# Mutating an antibody against Thomasclavelia sigma-70 region 4

The binder covers a mostly helical surface of sigma-70 region 4 from Thomasclavelia, where acidic and basic side chains lie among aromatic ones. It is an antibody Fv, with a heavy and a light chain.

Target sequence: MDYNERVQYLKSYRDKLDQLTYVDGQIMGIKAISYGPALGTRQSIEQLYAKKEAIFNEMEKIEHTIDTLKNIQERLVLKYAYIHLMQYDEIAKKMGFSERNVYRYRRNAINNLEI

Starting design: VH: EVQLVQSGAEVKKPGSSVKVSCKASGGSSSSWIVSWVRQAPGQGLEWMGAINIVFGKPNYAQKFQGRVTITADESTSTAYMELSSLRSEDTAVYYCARQRVGRKLLSYWGQGTLVTVSS VL: NFMLTQPHSVSESPGKTVTISCTRSSGNIGGNIYQWYQQRPGSAPTTVIYEDIRRPSGVPDRFSGSIDSSSNSASLTISGLKTEDEADYYCQSYDSSLKTMVFGGGTKLTVL

The two are predicted to dock like this:
């Protein structure tokens, strides 16, 4: 993977979070309409739960990839930026770094990912 | 596998405070919500409160509001529960349990910490 | 704010089926999510059902969850009952207005 492909891999975590929110909304909408067990409604909920689990498994793969980085500052920068979706000034404050150092650790972390 | 290891049993006098720790060892460094649940002898489970380890904002059961303080140290993967103004009815086993943010599953439980309040 | 009421105890013979009820005192049962925990003596609880019907990995498929709107209750059903199923069982839900967890009182299952 080149650098930009690694960035897109990390960014895909946000897309999976959005998918989870959408699936949760579908589940809650079915439950609100279907007050009680109905055959078709139950099958639909089970399919949505399966989709939810598949999305979680993909998210866990991304998290594991970050967790394999040996440098703790590199791991934390990627976690805060791509898992927790923090702004870089917030990351800088949380870690006690300049924003310039946050970007440097991010660049090093992306180059060190083993995908 | 992730293990949650709690601090050891404590014997306390009425009116004092206790602080129980819950440390994750091994496993994922993912974002987690830590819940504290207690169980008096021969009684059921009672939720006390929870905290998101990364963002650090606790939420408390109304019964314990004002007496309980839940904190976390993300760098050590440790959560803390402190209960003040102890009474004999606070004698219980105190559990921590973790769920992954976005999942509705308490996937890991600590071994429990017995706190005995007696004069 | 609401309560979850469970029977204090249930008993059944090995190989049979038992159902443990969890009745919500107010509000619509379908408006929330229900979990089930097993606790053996001297041990921490473990999850057997989450999100009403789902089993964590490693939980046998003889454990199942259900919701019954007519009785405003959630249920845990254990089929093919085994002596190792003897434990306390707790249901749990969320109070979304208070942003808290609510546990049922617990049910002692005896396998005779």
């Amino acid at each position: 993977m080149d650098y930009n492909e690694r960035v897109q891999y990390l960014k895909s975590y946000r897309d999976k979070l959005d998918q989870l929110t959408y699936v949760d909304g579908q589940i809650m909408g079915i439950k609100a309409i279907s007050y009680g067990p109905a055959l078709g409604t139950r099958q639909s909920i089970e399919q949505l739960y399966a989709k939810k689990e598949a999305i979680f498994n993909e998210m866990e793969k991304i998290e594991h990839t970050i967790d394999t980085l040996k440098n703790i500052q590199e791991r934390l920068v990627l976690k805060y930026a791509y898992i927790h979706l923090m702004q870089y000034d917030e990351i800088a404050k949380k870690m006690g770094f300049s924003e310039r150092n946050v970007y440097r650790y991010r660049r090093n972390a992306i180059n060190n990912l083993e995908i | 596998e992730v293990q949650l290891v709690q601090s050891g049993a404590e014997v306390k006098k009425p009116g004092s405070s206790v602080k129980v720790s819950c440390k994750a060892s091994g496993g994922s460094s993912s974002s987690w919500i830590v819940s504290w649940v207690r169980q008096a002898p021969g009684q059921g489970l009672e939720w006390m409160g929870a905290i998101n380890i990364v963002f650090g904002k606790p939420n408390y059961a109304q019964k314990f509001q004002g007496r309980v303080t839940i904190t976390a140290d993300e760098s050590t993967s440790t959560a803390y529960m402190e209960l003040s103004s102890l009474r004999s009815e606070d004698t219980a086993v105190y559990y921590c349990a973790r769920q992954r943010v976005g999942r509705k599953l308490l996937s890991y439980w600590g071994q429990g910490t017995l706190v005995t309040v007696s004069s | 704010n609401f309560m979850l009421t469970q029977p204090h105890s249930v008993s059944e013979s090995p190989g049979k089926t038992v159902t443990i009820s969890c009745t919500r005192s107010s509000g619509n049962i379908g408006g929330n999510i229900y979990q089930w925990y097993q606790q053996r003596p001297g041990s921490a609880p473990t999850t057997v059902i989450y999100e009403d019907i789902r089993r964590p990995s490693g939980v046998p498929d003889r454990f199942s969850g259900s919701i019954d709107s007519s009785s405003n209750s959630a249920s845990l059903t254990i089929s093919g009952l085994k002596t190792e199923d003897e434990a306390d069982y707790y249901c749990q839900s969320y109070d979304s207005s208070l942003k808290t967890m609510v546990f049922g009182g617990g049910t002692k299952l005896t396998v005779l």

Numbering is sequential along each chain, and binder residues are always marked heavy or light; all others belong to the target. Every structure and binding effect described here is a computational prediction, not a measurement. Each round is compared with the incumbent, the best design so far.

## Round 1: heavy V101L/R103I

Problem: In CDR-H3, heavy V101 grazes target F56, while heavy R103 rests against F56 and forms a salt bridge with E53. What do leucine and isoleucine do here?

Solution: The variant is predicted to bind more weakly and is dropped. Heavy I103 still meets F56, but heavy L101 only brushes Y13 and F56, probably too little to repay the lost salt bridge.

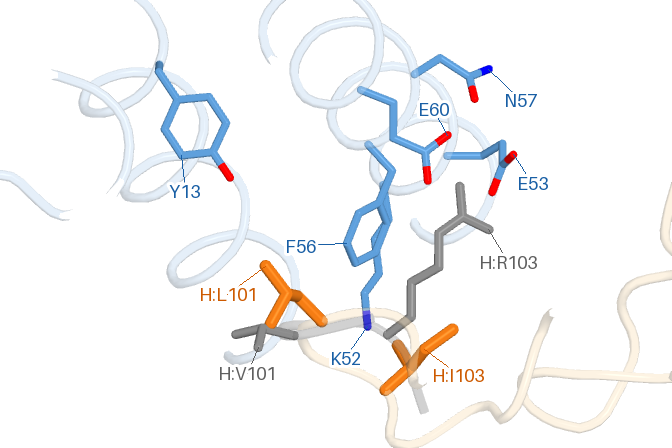
Heavy V101L/R103I near target Y13, E53 and F56, with old side chains gray, new ones orange and target residues blue. These views use one predicted model apiece and draw its polar contacts as dashes; the text follows the consensus of the predictions, so the two can differ.

## Round 2: heavy R103W, light R54M

Problem: Heavy R103 and light R54, in CDR-L2, both pair with target E53, and lie against F56 and Y49 respectively. How do large uncharged replacements fare?

Solution: The modelled interaction gets far weaker, and the incumbent stays. No reliable bound arrangement emerges, plausibly because E53 loses both positive partners.

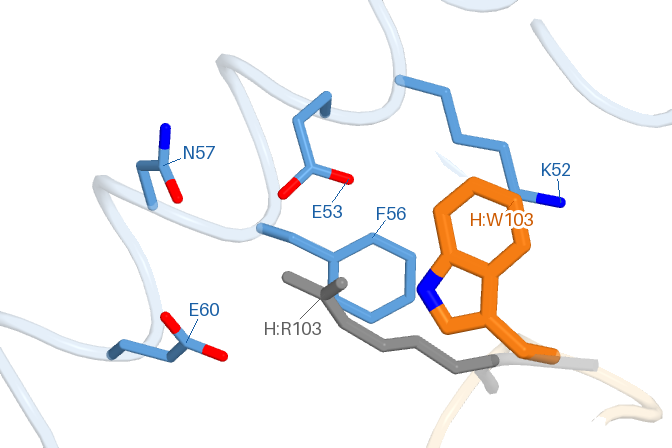
Heavy R103W, laid onto the earlier design's pose, near target E53 and F56.

## Round 3: heavy S29D/R103I

Problem: Heavy S29, in CDR-H1, hydrogen-bonds to target D67, and heavy R103 contacts E53 and F56. What follows when aspartate and isoleucine replace them?

Solution: Predicted binding is far weaker, with no trustworthy placement of the antibody. Aspartate may repel the similarly charged D67, compounding the loss of the arginine.

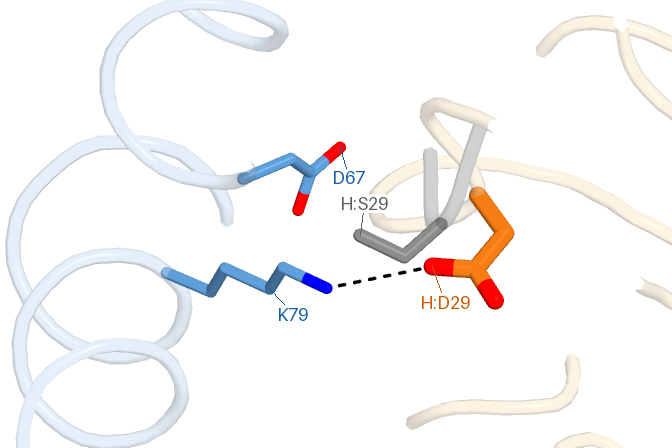
Heavy S29D beside target D67 and K79.

## Round 4: heavy S31N, light N28S

Problem: Heavy S31, in CDR-H1, skims target H84, while light N28, in CDR-L1, has no lasting contact. What comes of exchanging these small polar residues?

Solution: The modelled interaction is about unchanged, so the incumbent stays. Both new residues remain as peripheral as the old. Elsewhere, framework residue heavy E74 loses its packing against Y80 and its salt bridge to K94, with no evident net cost.

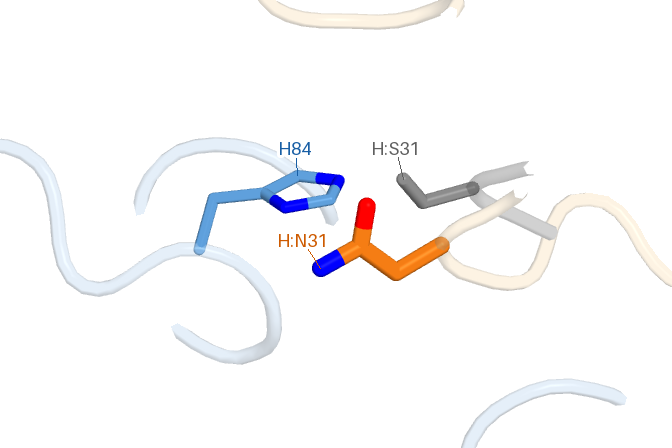
Heavy S31N beside target H84.

## Round 5: heavy R100K/R103I

Problem: In CDR-H3, heavy R100 forms salt bridges with target E60 and E63, heavy R103 pairs with E53, and both lean on F56. What happens with lysine and isoleucine?

Solution: This pair is predicted to bind far more weakly, and its contacts cannot be assigned. Round 1 tolerates heavy R103I better, suggesting that lysine, although positive, cannot reproduce the reach and hydrogen bonding of heavy R100.

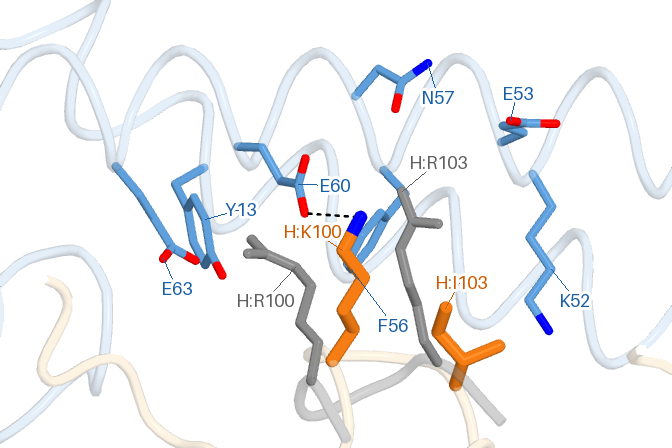
Heavy R100K/R103I near target E53, F56, E60 and E63.

## Round 6: light N28I/R54Y

Problem: Light N28 makes no steady contact, whereas light R54 lies against target Y49 and pairs with E53. How do isoleucine and tyrosine compare?

Solution: The modelled interaction gets weaker. Light Y54 covers Y49 and E53 without a salt bridge, and light I28 stays unengaged. The missing charge is the likely cost, even though heavy W32 gains packing against K79 and H84.

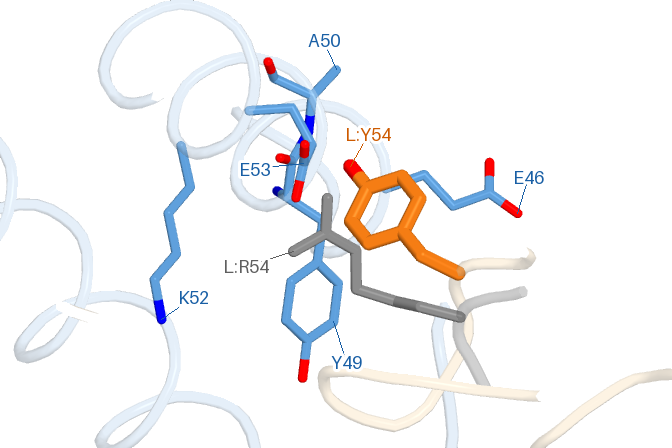
Light R54Y beside target Y49 and E53.

## Round 7: heavy S29D/R100S

Problem: Heavy S29 hydrogen-bonds to target D67, and heavy R100 engages F56, E60 and E63. What is the effect of aspartate and serine?

Solution: The variant is predicted to bind far more weakly, and no dependable complex appears. Adding a negative charge while removing a positive one probably clashes with this acidic stretch.

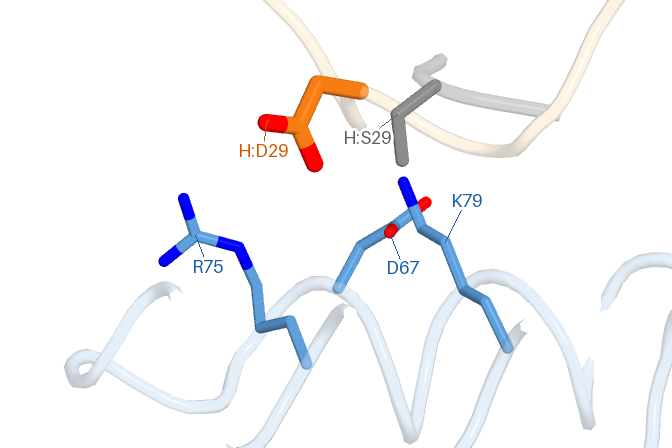
Heavy S29D near target D67, R75 and K79.

## Round 8: heavy S29F/R103L

Problem: Heavy S29 bonds to target D67, and heavy R103 meets E53 and F56. What if both become hydrophobic?

Solution: Predicted binding weakens. Heavy L103 sits against K52 and F56, while heavy F29 merely grazes K79. Heavy E74 shifts its packing from Y80 to L76 and loses its K94 salt bridge. The new packing apparently cannot replace the polar interactions.

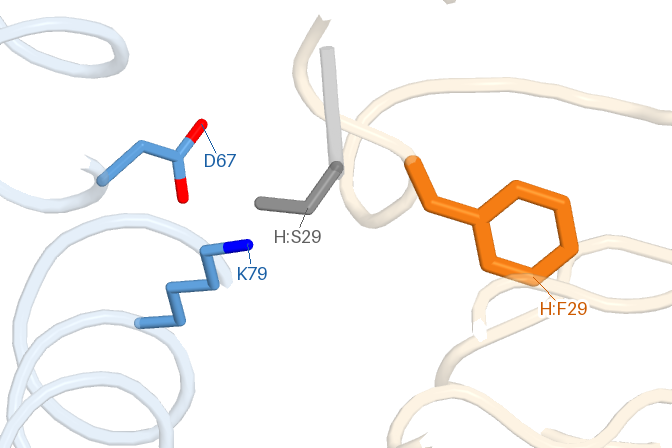
Heavy S29F beside target D67 and K79.

## Round 9: heavy R100H, light N28I

Problem: Heavy R100 contacts target F56, E60 and E63, while light N28 has no regular partner. Where do histidine and isoleucine take the design?

Solution: The modelled interaction gets weaker. Heavy H100 scarcely reaches E60, light I28 finds no partner, and the bond from heavy S29 to D67 disappears. Histidine, shorter and mostly neutral, seems a poor match for the glutamates.

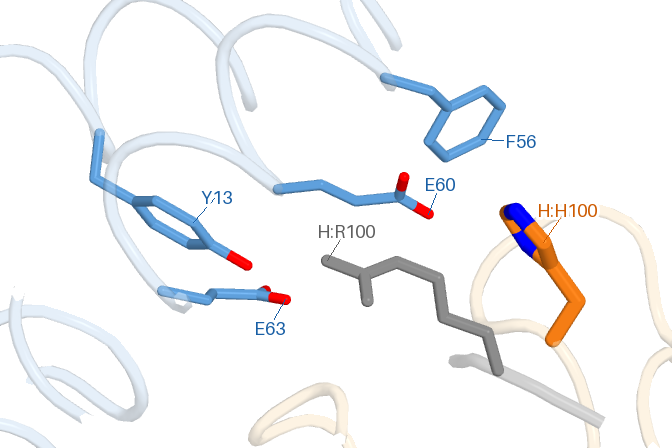
Heavy R100H near target F56, E60 and E63.

## Round 10: heavy S31N/F55L

Problem: Heavy S31 and heavy F55, the latter in CDR-H2, each make only glancing contact with target H84. What do asparagine and leucine bring?

Solution: The variant is predicted to bind far more tightly and becomes the incumbent, carrying both mutations forward. Heavy N31 settles against I83, and heavy L55 against M86. Leucine may fit this patch better than a rigid ring. Heavy S31N shows no evident benefit in round 4, which points to heavy F55L or the combination, but neither is tested alone.

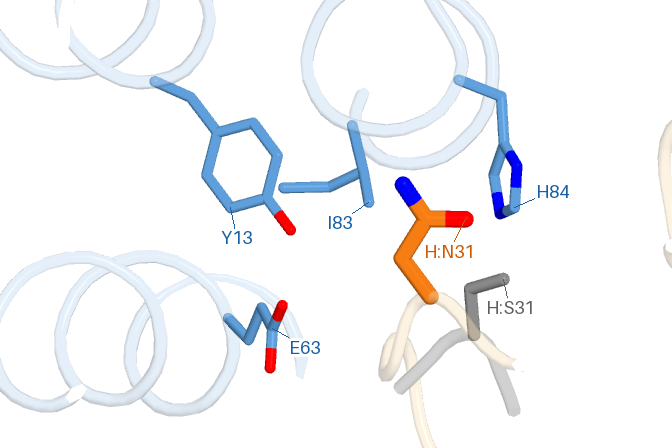
Heavy S31N near target Y13, I83 and H84.

## Round 11: heavy L55Y, light D52T

Problem: Heavy L55 now rests on target M86. Light D52, in CDR-L2, forms a salt bridge with K31 and a hydrogen bond with Y49. How do tyrosine and threonine fare?

Solution: The modelled interaction gets weaker. Heavy Y55 contacts H84 and M86 and makes a backbone hydrogen bond with K94. However, light T52 disengages and light N32 loses its bond to K31, losses that probably outweigh the heavy chain's gains.

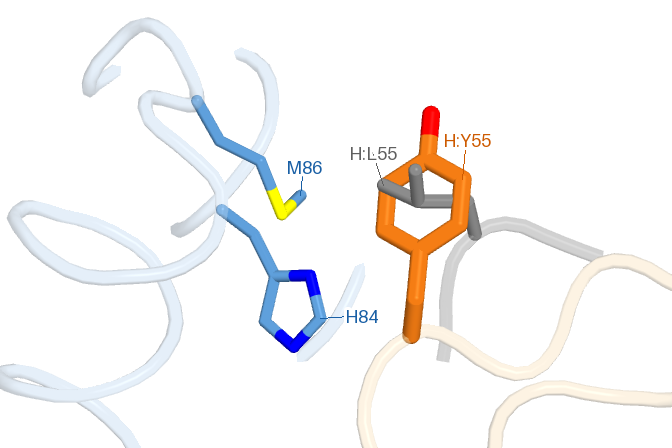
Heavy L55Y beside target H84 and M86.

## Round 12: heavy G102L, light N32T

Problem: Heavy G102, in CDR-H3, brushes target L20 and F56. Light N32, in CDR-L1, makes a backbone hydrogen bond with K31. What changes with leucine and threonine?

Solution: This design is predicted to bind more weakly. Light T32 keeps the bond, and heavy L102 reaches L17, F56 and M59, but heavy R100 comes off F56. Leucine may crowd that arginine or restrict a loop shape that glycine permits.

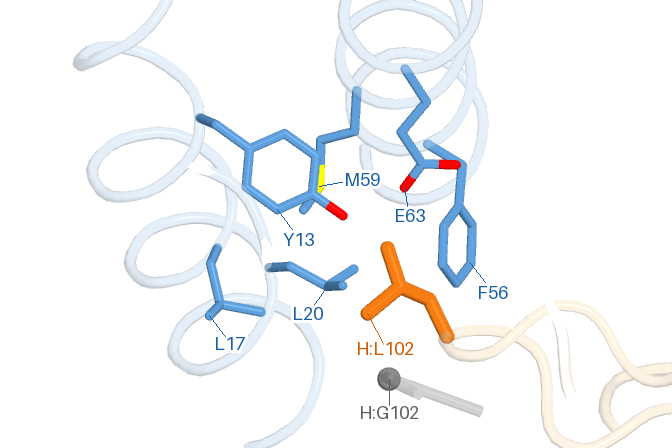
Heavy G102L near target L17, F56 and M59.

## Round 13: heavy R103V, light I53R

Problem: Heavy R103 engages target E53 and F56, and light I53, in CDR-L2, lies against Y49. What results from removing one arginine and introducing another?

Solution: Predicted binding is weaker, so the incumbent stays. Heavy V103 retains only F56, and light R53 finds no stable partner. New hydrogen bonds from heavy S28 to E63 and heavy S30 to D67 apparently do not offset the lost salt bridge and packing.

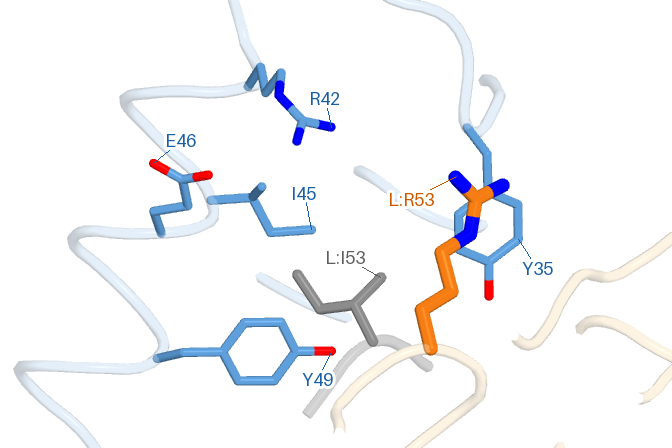
Light I53R near target Y35, R42 and Y49.

## Round 14: light G30A/I33Y

Problem: In CDR-L1, light G30 skims target M28 and K31, while light I33 sits loosely by D24, M28, K31 and K52. What do larger side chains do here?

Solution: The modelled interaction gets stronger, and both mutations are kept. Light A30 nestles against K31 and A32. Light Y33 hydrogen-bonds to D24 and K52 and fits against D24, I27, M28 and Y49. Its ring and hydroxyl plausibly suit this partly greasy, partly charged site, though the two mutations' contributions cannot be separated. The gain comes despite heavy R103 now lying near the positive K52.

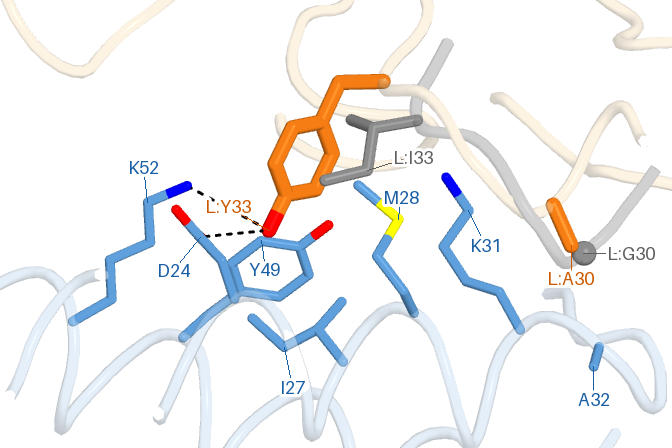
Light G30A/I33Y among target D24, M28, K31, A32, Y49 and K52.

## The resulting design

The best design combines heavy S31N/F55L with light G30A/I33Y and is predicted to bind far more tightly than the start, with a confidently modelled interface.

Final sequence: VH: EVQLVQSGAEVKKPGSSVKVSCKASGGSSSNWIVSWVRQAPGQGLEWMGAINIVLGKPNYAQKFQGRVTITADESTSTAYMELSSLRSEDTAVYYCARQRVGRKLLSYWGQGTLVTVSS VL: NFMLTQPHSVSESPGKTVTISCTRSSGNIAGNYYQWYQQRPGSAPTTVIYEDIRRPSGVPDRFSGSIDSSSNSASLTISGLKTEDEADYYCQSYDSSLKTMVFGGGTKLTVL

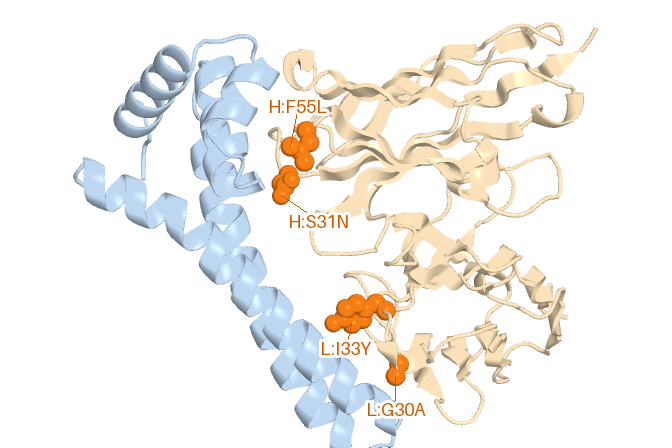
The whole final complex, with the target pale blue, the binder pale orange and side chains that differ from the start as orange spheres.

## What this target wants

The predictions favor arginines facing the acidic helix: heavy R100 at target E60 and E63, and heavy R103 and light R54 at E53. Every variant replacing one of them fares worse, although each also carries a second mutation. The favored design also keeps acidic light E51 and light D52 opposite K52 and K31, and hydrophobic light I53 against Y35 and Y49.

Predicted gains come where loose contacts become snug: small light A30, aromatic and hydrogen-bonding light Y33, polar heavy N31, and aliphatic heavy L55. In the final model, heavy N31 meets I83 and bonds to Y13, while heavy L55 rests against H84.

The predictions disfavor combinations that put aspartate at heavy 29, add bulk at heavy 102, or give up a salt bridge for more packing.